# Mutations in a minibinder against cell division protein ZapA

The target is ZapA from Pseudomonadota, a bacterial cell division protein that associates with FtsZ; the sequence used may cover only one domain. Its binding site combines an exposed β-strand edge with helices bearing both nonpolar and charged side chains.

Target sequence: MSRKNLTVKFAGTEYECANEQEYNDLVLCVSRAENTLRDQALTSVEANDNIKEHHKEGAYMKQSMLLTSNPETMMPAVETEYVSLLREREQLRKQAEYGNELSDDNERTRDEGMSMA

Starting binder sequence: QSSVYDYDGYLREKARIVELIVEAGEEGDEELLELVKEEKRKPVESPESRERQMRKLRAIAKEIEARRARRR

Predicted structure:
């Protein structure tokens, strides 16, 4: 049973998305993960006083490439962004349901027993 | 119809450009580094932003290659 193929390739992995929303969500998470890792790379370069000014851009770009191409850093970053996206979406649902709370009783997103009561 | 978002392909293209930028920094080409500094530290917040940044990086790479050709 084939549907249209919605593939996201990152960190040496291919993910086949079930629908356009999942595809768009994952693409967004990959972009946000890249941002997070680029920010880590920038922080590392700025913290290293031994890097001369004319080497800083190269060092930053190399470190960014290292972090975004490595599954050990990129996969957790994408997962973190996906969890954050789900939490943001849940927060918006709760706000929209503020006057309707009794009709919604089921599912909370639970990635990890995320109880914060 | 198929849609493929190939982030790893983007990284392979970017790696070639990053190599050129690193070499320019090792050569101490301050004029090229200033150009690079202005254009690539902005966050990538969307696929459109990444594509825009990639176009600018390609233009910088062409400038690096052109300046090296003039020096020969």
């Amino acid at each position: 049973m084939s549907r249209k193929n919605l593939t996201v390739k990152f960190a040496g992995t291919e993910y086949e998305c079930a629908n356009e929303q999942e595809y768009n969500d994952l693409v967004l998470c990959v972009s946000r993960a890249e941002n997070t890792l680029r920010d880590q790379a920038l922080t590392s370069v700025e913290a290293n006083d031994n890097i001369k000014e004319h080497h800083k851009e190269g060092a930053y770009m190399k470190q960014s490439m290292l972090l975004t191409s490595n599954p050990e850093t990129m996969m957790p970053a994408v997962e973190t962004e996906y969890v954050s996206l789900l939490r943001e979406r849940e927060q918006l649902r709760k706000q929209a349901e503020y006057g309707n709370e009794l009709s919604d009783d089921n599912e909370r997103t639970r990635d990890e027993g995320m109880s914060m009561a | 119809q198929s849609s493929v978002y190939d982030y790893d392909g983007y990284l392979r293209e970017k790696a070639r450009i990053v190599e050129l930028i690193v070499e320019a920094g090792e050569e101490g080409d301050e004029e090229l580094l200033e150009l690079v500094k202005e254009e690539k530290r902005k966050p990538v917040e969307s696929p459109e932003s990444r594509e825009r940044q990639m176009r600018k990086l390609r233009a910088i790479a062409k400038e690096i290659e052109a300046r090296r050709a003039r020096r020969r």

The 72-residue binder has a short strand followed by three helices. All structures and binding effects are predicted by computation, with no experimental measurement. Each variant is made from, and compared with, the baseline, meaning the best design so far.

## L11M/Q53Y

Binder Leu11, in helix 1, rests against target Met65, Thr68 and Ser69, while Gln53, in helix 3, grazes target Arg38. The variant is expected to be a stronger binder and becomes the baseline. Met11 keeps the same partners, and Tyr53 lies against Arg38. Either methionine's flexibility or the added aromatic surface could account for the gain.

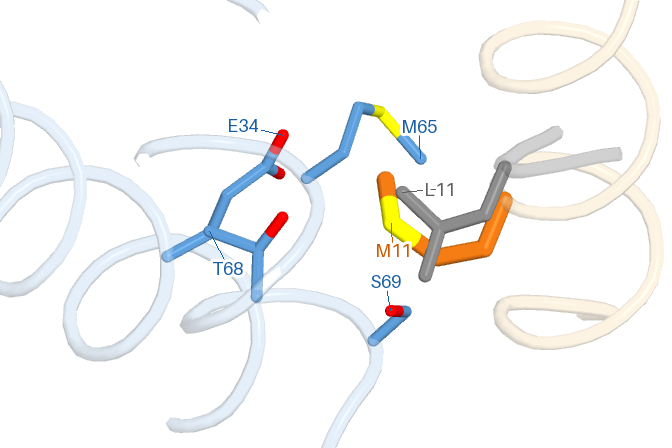
L11M beside target Glu34, Met65, Thr68 and Ser69, with the old side chain gray, the new one orange and target residues blue. Only one of the repeated predictions is pictured each time, with dashes for its possible hydrogen bonds; the description keeps to bonds found in a majority of the models.

## D8M/E39A

Binder Asp8, in helix 1, touches target Phe10 and hydrogen-bonds to the backbone of Lys9, Ala11 and Gly12. Binder Glu39, in helix 2, contacts target Arg38 and Met61. Much weaker binding is expected, and the baseline stands. The variant cannot be placed reliably on the target; losing aspartate's hydrogen bonds is a plausible cause, but E39A may contribute.

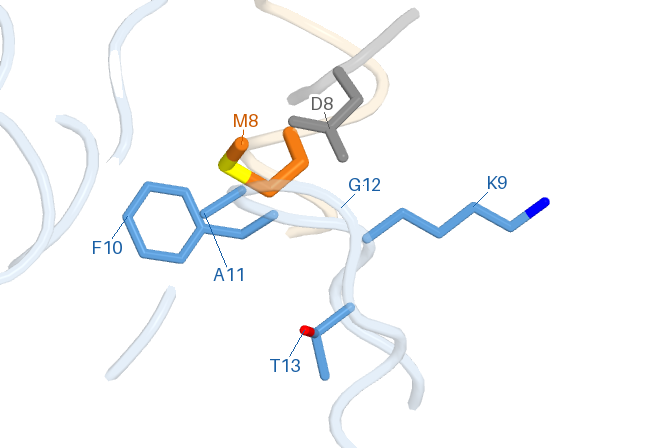
D8M overlaid on the baseline pose, near target Lys9 through Thr13.

## K14E

Binder Lys14, in helix 1, contacts target Met65 and sits near the similarly charged Arg38. The charge reversal is expected to give a stronger binder and is carried forward. Glu14 still touches Met65 but lies near target Glu34, and binder Tyr10 loses its hydrogen bonds to Glu34 and Arg38. Relief of repulsion with Arg38 may outweigh these costs.

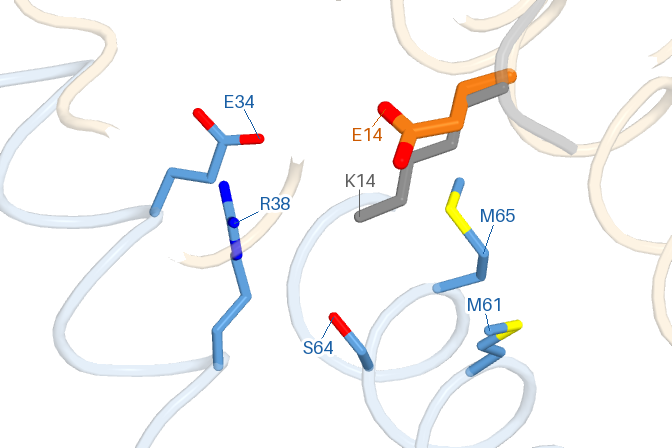
K14E among target Glu34, Arg38, Met61, Ser64 and Met65.

## S46I

Binder Ser46, in the loop before helix 3, only brushes target Val27. This variant is expected to be a weaker binder and is set aside. Ile46 finds no lasting partner, and neighboring Glu45 loses contact with target Ser31. The contacts explain little, although a branched side chain may suit this loop poorly.

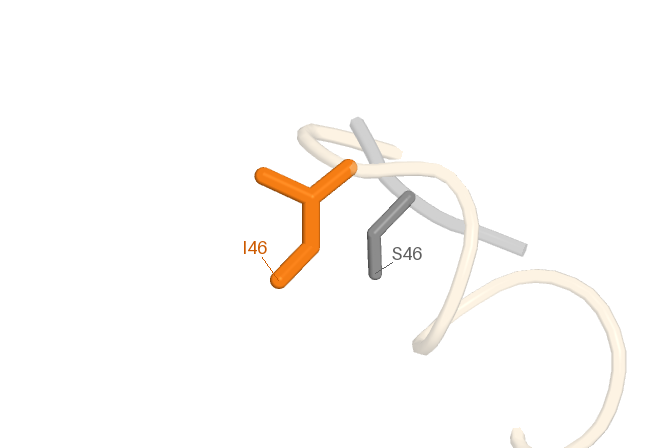
S46I with the baseline binder overlaid on the new pose and no target residue close enough to draw.

## K40R/Y53Q

Binder Lys40, in helix 2, contacts target Arg38 and Tyr60, whereas binder Tyr53 has no persistent partner in the current baseline. Together the mutations are expected to strengthen binding, and both are kept. Arg40 additionally reaches target Met61 and hydrogen-bonds to Ser64, while the restored Gln53 hydrogen-bonds to target Arg38. Binder Tyr7 and Met11 also gain packing around target Thr68. The added polar contacts probably help, though neither mutation is tested alone.

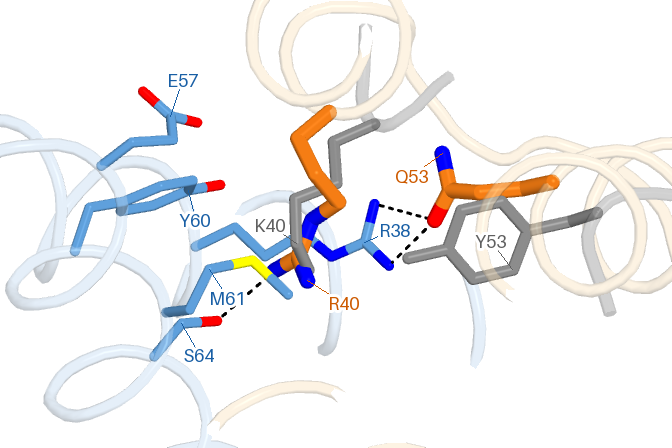
K40R/Y53Q with target Arg38, Glu57, Tyr60, Met61 and Ser64.

## E14K/G25M

Binder Glu14 now forms a salt bridge with target Arg38, and Gly25, further along helix 1, scarcely meets target His54. The variant is expected to be a much weaker binder and is dropped. Lys14 pairs with target Glu34 but puts positive charge back beside Arg38; Met25 contacts target Glu57. Pairing with Arg38 may matter more than pairing with Glu34, although G25M confounds the comparison.

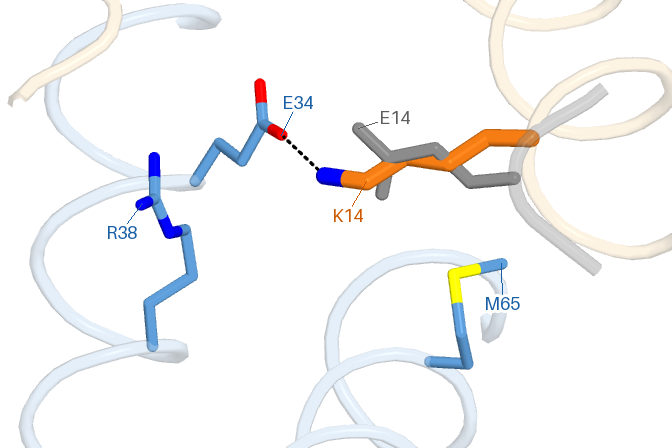
E14K beside target Glu34, Arg38 and Met65.

## E14S

This mutation removes the binder carboxylate that pairs with target Arg38 and lies near target Glu34. Predicted binding falls sharply, so Glu14 stays. Ser14 touches target Met65 but cannot form a salt bridge. As a single mutation, it suggests that attraction to Arg38 is worth the nearby like charge.

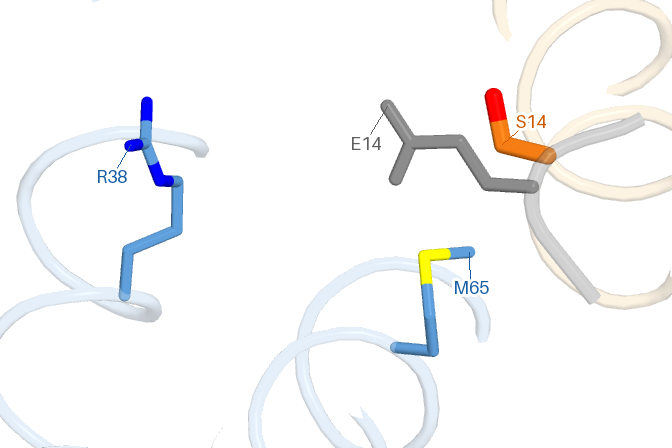
E14S with target Arg38 and Met65.

## E26R/E45R

Binder Glu26, in helix 1, grazes target His55, and loop residue Glu45 skims target Leu28 and Ser31. A much weaker binder is expected, and neither mutation is kept. Arg26 approaches target Lys62, while Arg45 hardly reaches Ser31. Repulsion from Lys62, or the overall rise in positive charge, could be responsible.

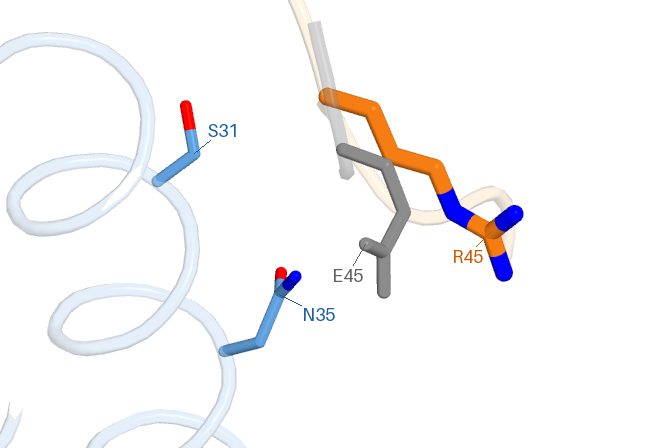
E45R near target Ser31 and Asn35.

## V4H/P43Q

Val4, on the binder strand, lies against target Thr7, and loop residue Pro43 makes marginal contact with target Asn35. The pair is expected to weaken binding, leaving the baseline unchanged. His4 touches target Asn5 and hydrogen-bonds to Thr7, while Gln43 has no stable partner. Losing valine's strand preference or proline's rigidity may offset the new bond.

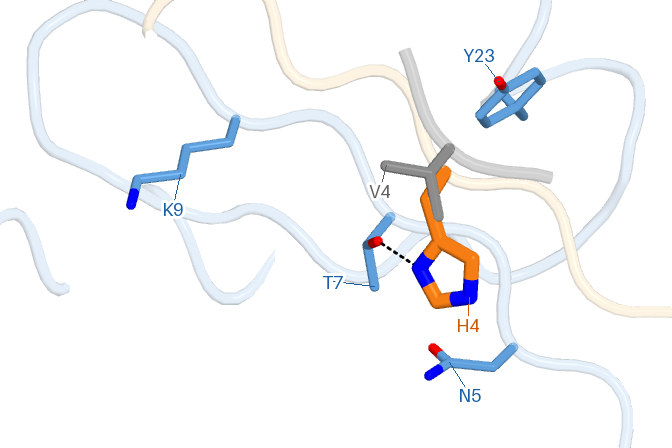
V4H with target Asn5, Thr7, Lys9 and Tyr23.

## D6E/E26Q

Binder Asp6, on the strand, contacts target Lys9, while binder Glu26 lies at the fringe of target His55. The variant is expected to bind far more weakly and is discarded. No dependable bound arrangement emerges, so contacts cannot explain why two conservative mutations cost so much.

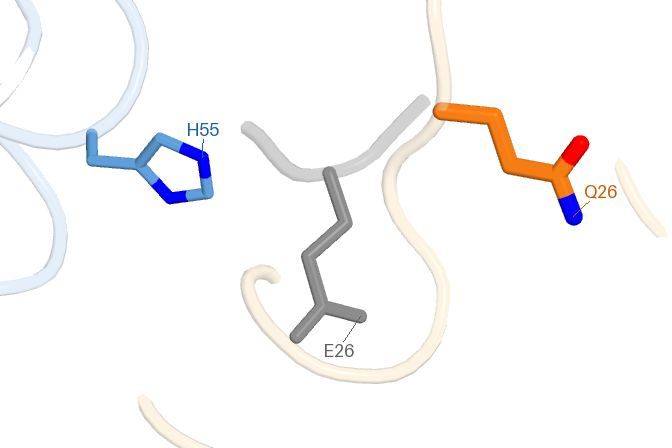
E26Q overlaid on the baseline pose, near target His55.

## Y5N/D6E

On the binder strand, Tyr5 pairs with the backbone of target Thr7 and Lys9 and rests against Val8, Tyr23 and Val27; binder Asp6 touches Lys9. Expected binding is much weaker, and the baseline holds. The binder shifts, neither new residue keeps a steady contact, and binder Ser3 loses its strand pairing. The tyrosine ring plausibly anchors the strand, but D6E, shared with the previous variant, could also be responsible.

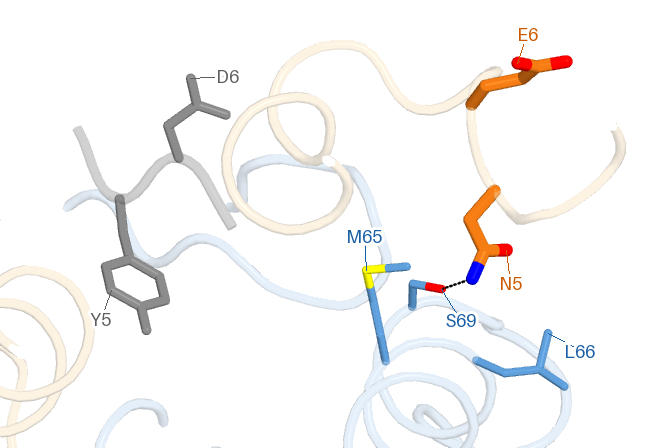
Y5N/D6E with the baseline binder overlaid on the new pose, near target Met65, Leu66 and Ser69.

## D8W/Q53E

Binder Asp8 hydrogen-bonds to the backbone of target Ala11 and Gly12, and binder Gln53 to target Arg38. This combination is expected to be a weaker binder and is not adopted. Trp8 covers the same loop and reaches target Ser69 but lacks those loop hydrogen bonds. Glu53 forms a salt bridge with Arg38, apparently without compensating.

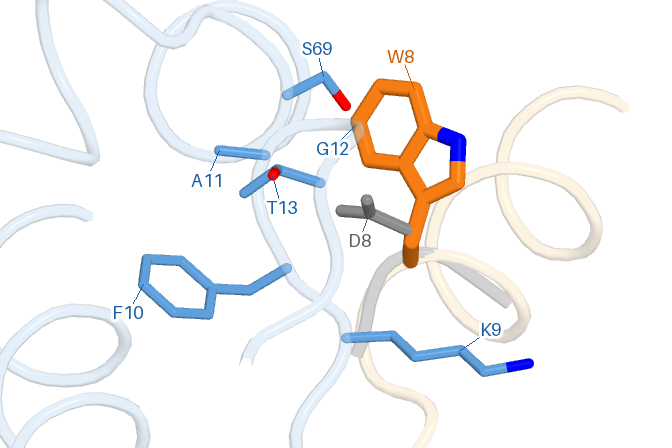
D8W beside target Lys9 through Thr13 and Ser69.

## D8E/E45Y

Binder Asp8 sits against target Phe10 and the following loop, while binder Glu45 lightly touches target Leu28 and Ser31. The prediction is for a much weaker binder, so both original residues remain. Glu8 preserves the hydrogen bonds and Tyr45 meets target Arg32, but binder Tyr7 and Met11 lose contacts at target Thr68. The longer acid might displace helix 1, though both variants that replace Glu45 also fare poorly.

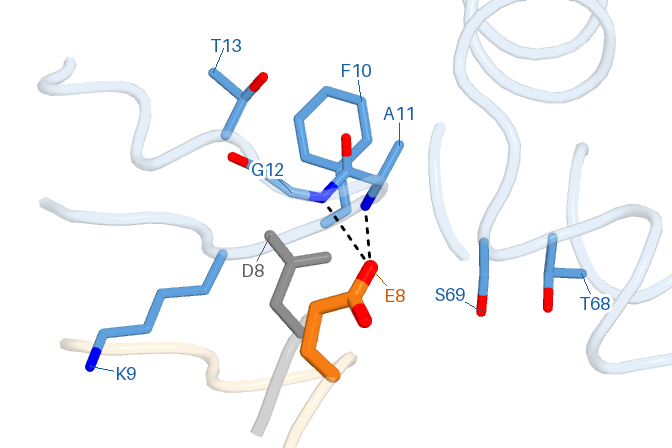
D8E with target Lys9 through Thr13, Thr68 and Ser69.

## S3G/Y7E

Binder Ser3 pairs with the target strand at Asn5 and Thr7 and touches Tyr23. Binder Tyr7, opening helix 1, nestles among target Phe10, Val30, Glu34, Thr68 and Met74. The variant is expected to be a far weaker binder and is rejected. Gly3 retains only the Thr7 pairing, and Glu7 loses much of the ring's packing while bringing negative charge beside Glu34. A looser strand and a poorly filled pocket may both contribute.

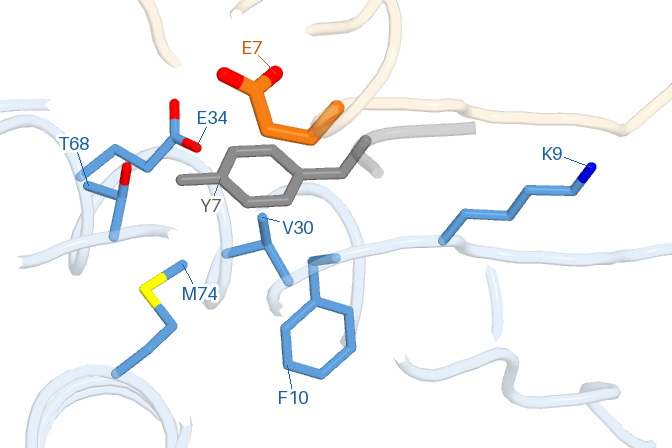
Y7E among target Lys9, Phe10, Val30, Glu34, Thr68 and Met74.

## V4Y/R40E

Binder Val4 contacts target Thr7, and binder Arg40 spans target Arg38, Tyr60, Met61 and Ser64. Weaker binding is expected, and the baseline is retained. Tyr4 adds contacts with target Lys4 and Tyr23. Glu40 forms a salt bridge with Arg38 but gives up the other partners, suggesting that arginine's reach may be more useful here than charge matching.

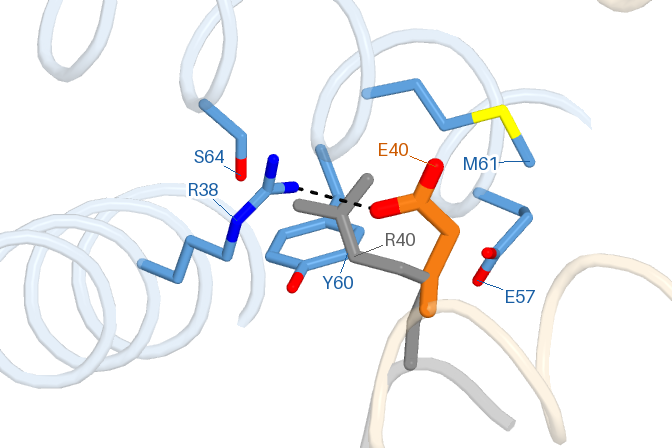
R40E with target Arg38, Glu57, Tyr60, Met61 and Ser64.

## L33Q/R50L

Binder Leu33, in helix 2, grazes target His54 and Glu57, while Arg50, in helix 3, forms a salt bridge with target Glu34. The variant is expected to be a weaker binder and is not carried forward. Gln33 remains peripheral, and Leu50 only brushes target Glu34 and Arg38. The missing salt bridge is the likelier cause, although it is not isolated.

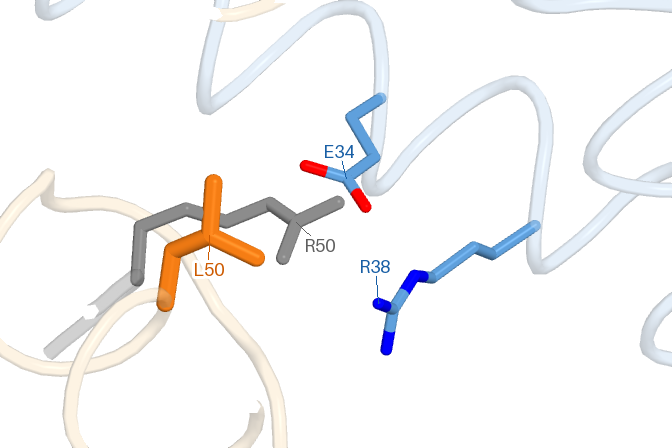
R50L beside target Glu34 and Arg38.

## L11M/K14E/K40R: the final design

The best design carries L11M/K14E/K40R, with position 53 returned to glutamine. It is expected to be a much stronger binder than the starting design, and its interface is modelled with confidence.

Final binder sequence: QSSVYDYDGYMREEARIVELIVEAGEEGDEELLELVKEERRKPVESPESRERQMRKLRAIAKEIEARRARRR

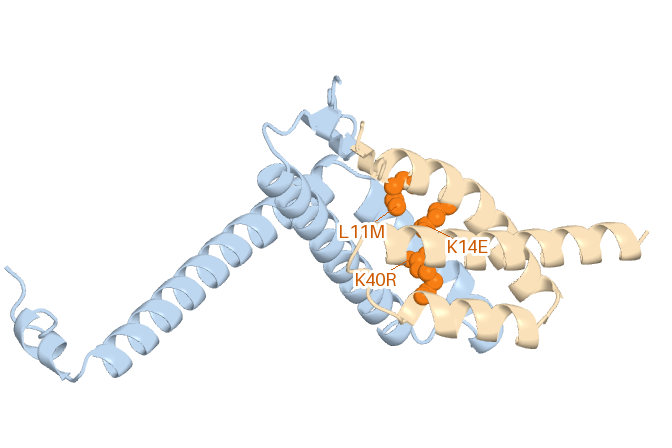
The final complex, with the target pale blue, the binder pale orange and the side chains changed by L11M/K14E/K40R as orange spheres.

## What ZapA wants from a binder

The predictions favor a binder strand paired with target Asn5, Thr7 and Lys9, with aromatic Tyr5 and Tyr7 covering the adjacent nonpolar surface. A short acid at binder position 8 suits the backbone of target Ala11 and Gly12. Nonpolar binder residues Met11, Val18, Ile21 and Val22 line the target helix bearing Met61 and Met65.

Around target Arg38, the favored binder residues are an acid at 14, a hydrogen-bonding glutamine at 53 and an arginine at 40 that extends to target Tyr60, Met61 and Ser64. Binder Arg50 complements target Glu34. Glu14 has the clearest support, since single mutations test it directly.

The predictions argue against lysine or serine at binder position 14 and isoleucine at 46. Less certainly, because the mutations come in pairs, they disfavor removing Tyr5 or Tyr7, lengthening Asp6 or Asp8, enlarging Val4, and replacing Arg40, Arg50 or the peripheral Glu26 and Glu45. A new salt bridge or a larger side chain does not reliably improve predicted binding when existing contacts are lost in exchange.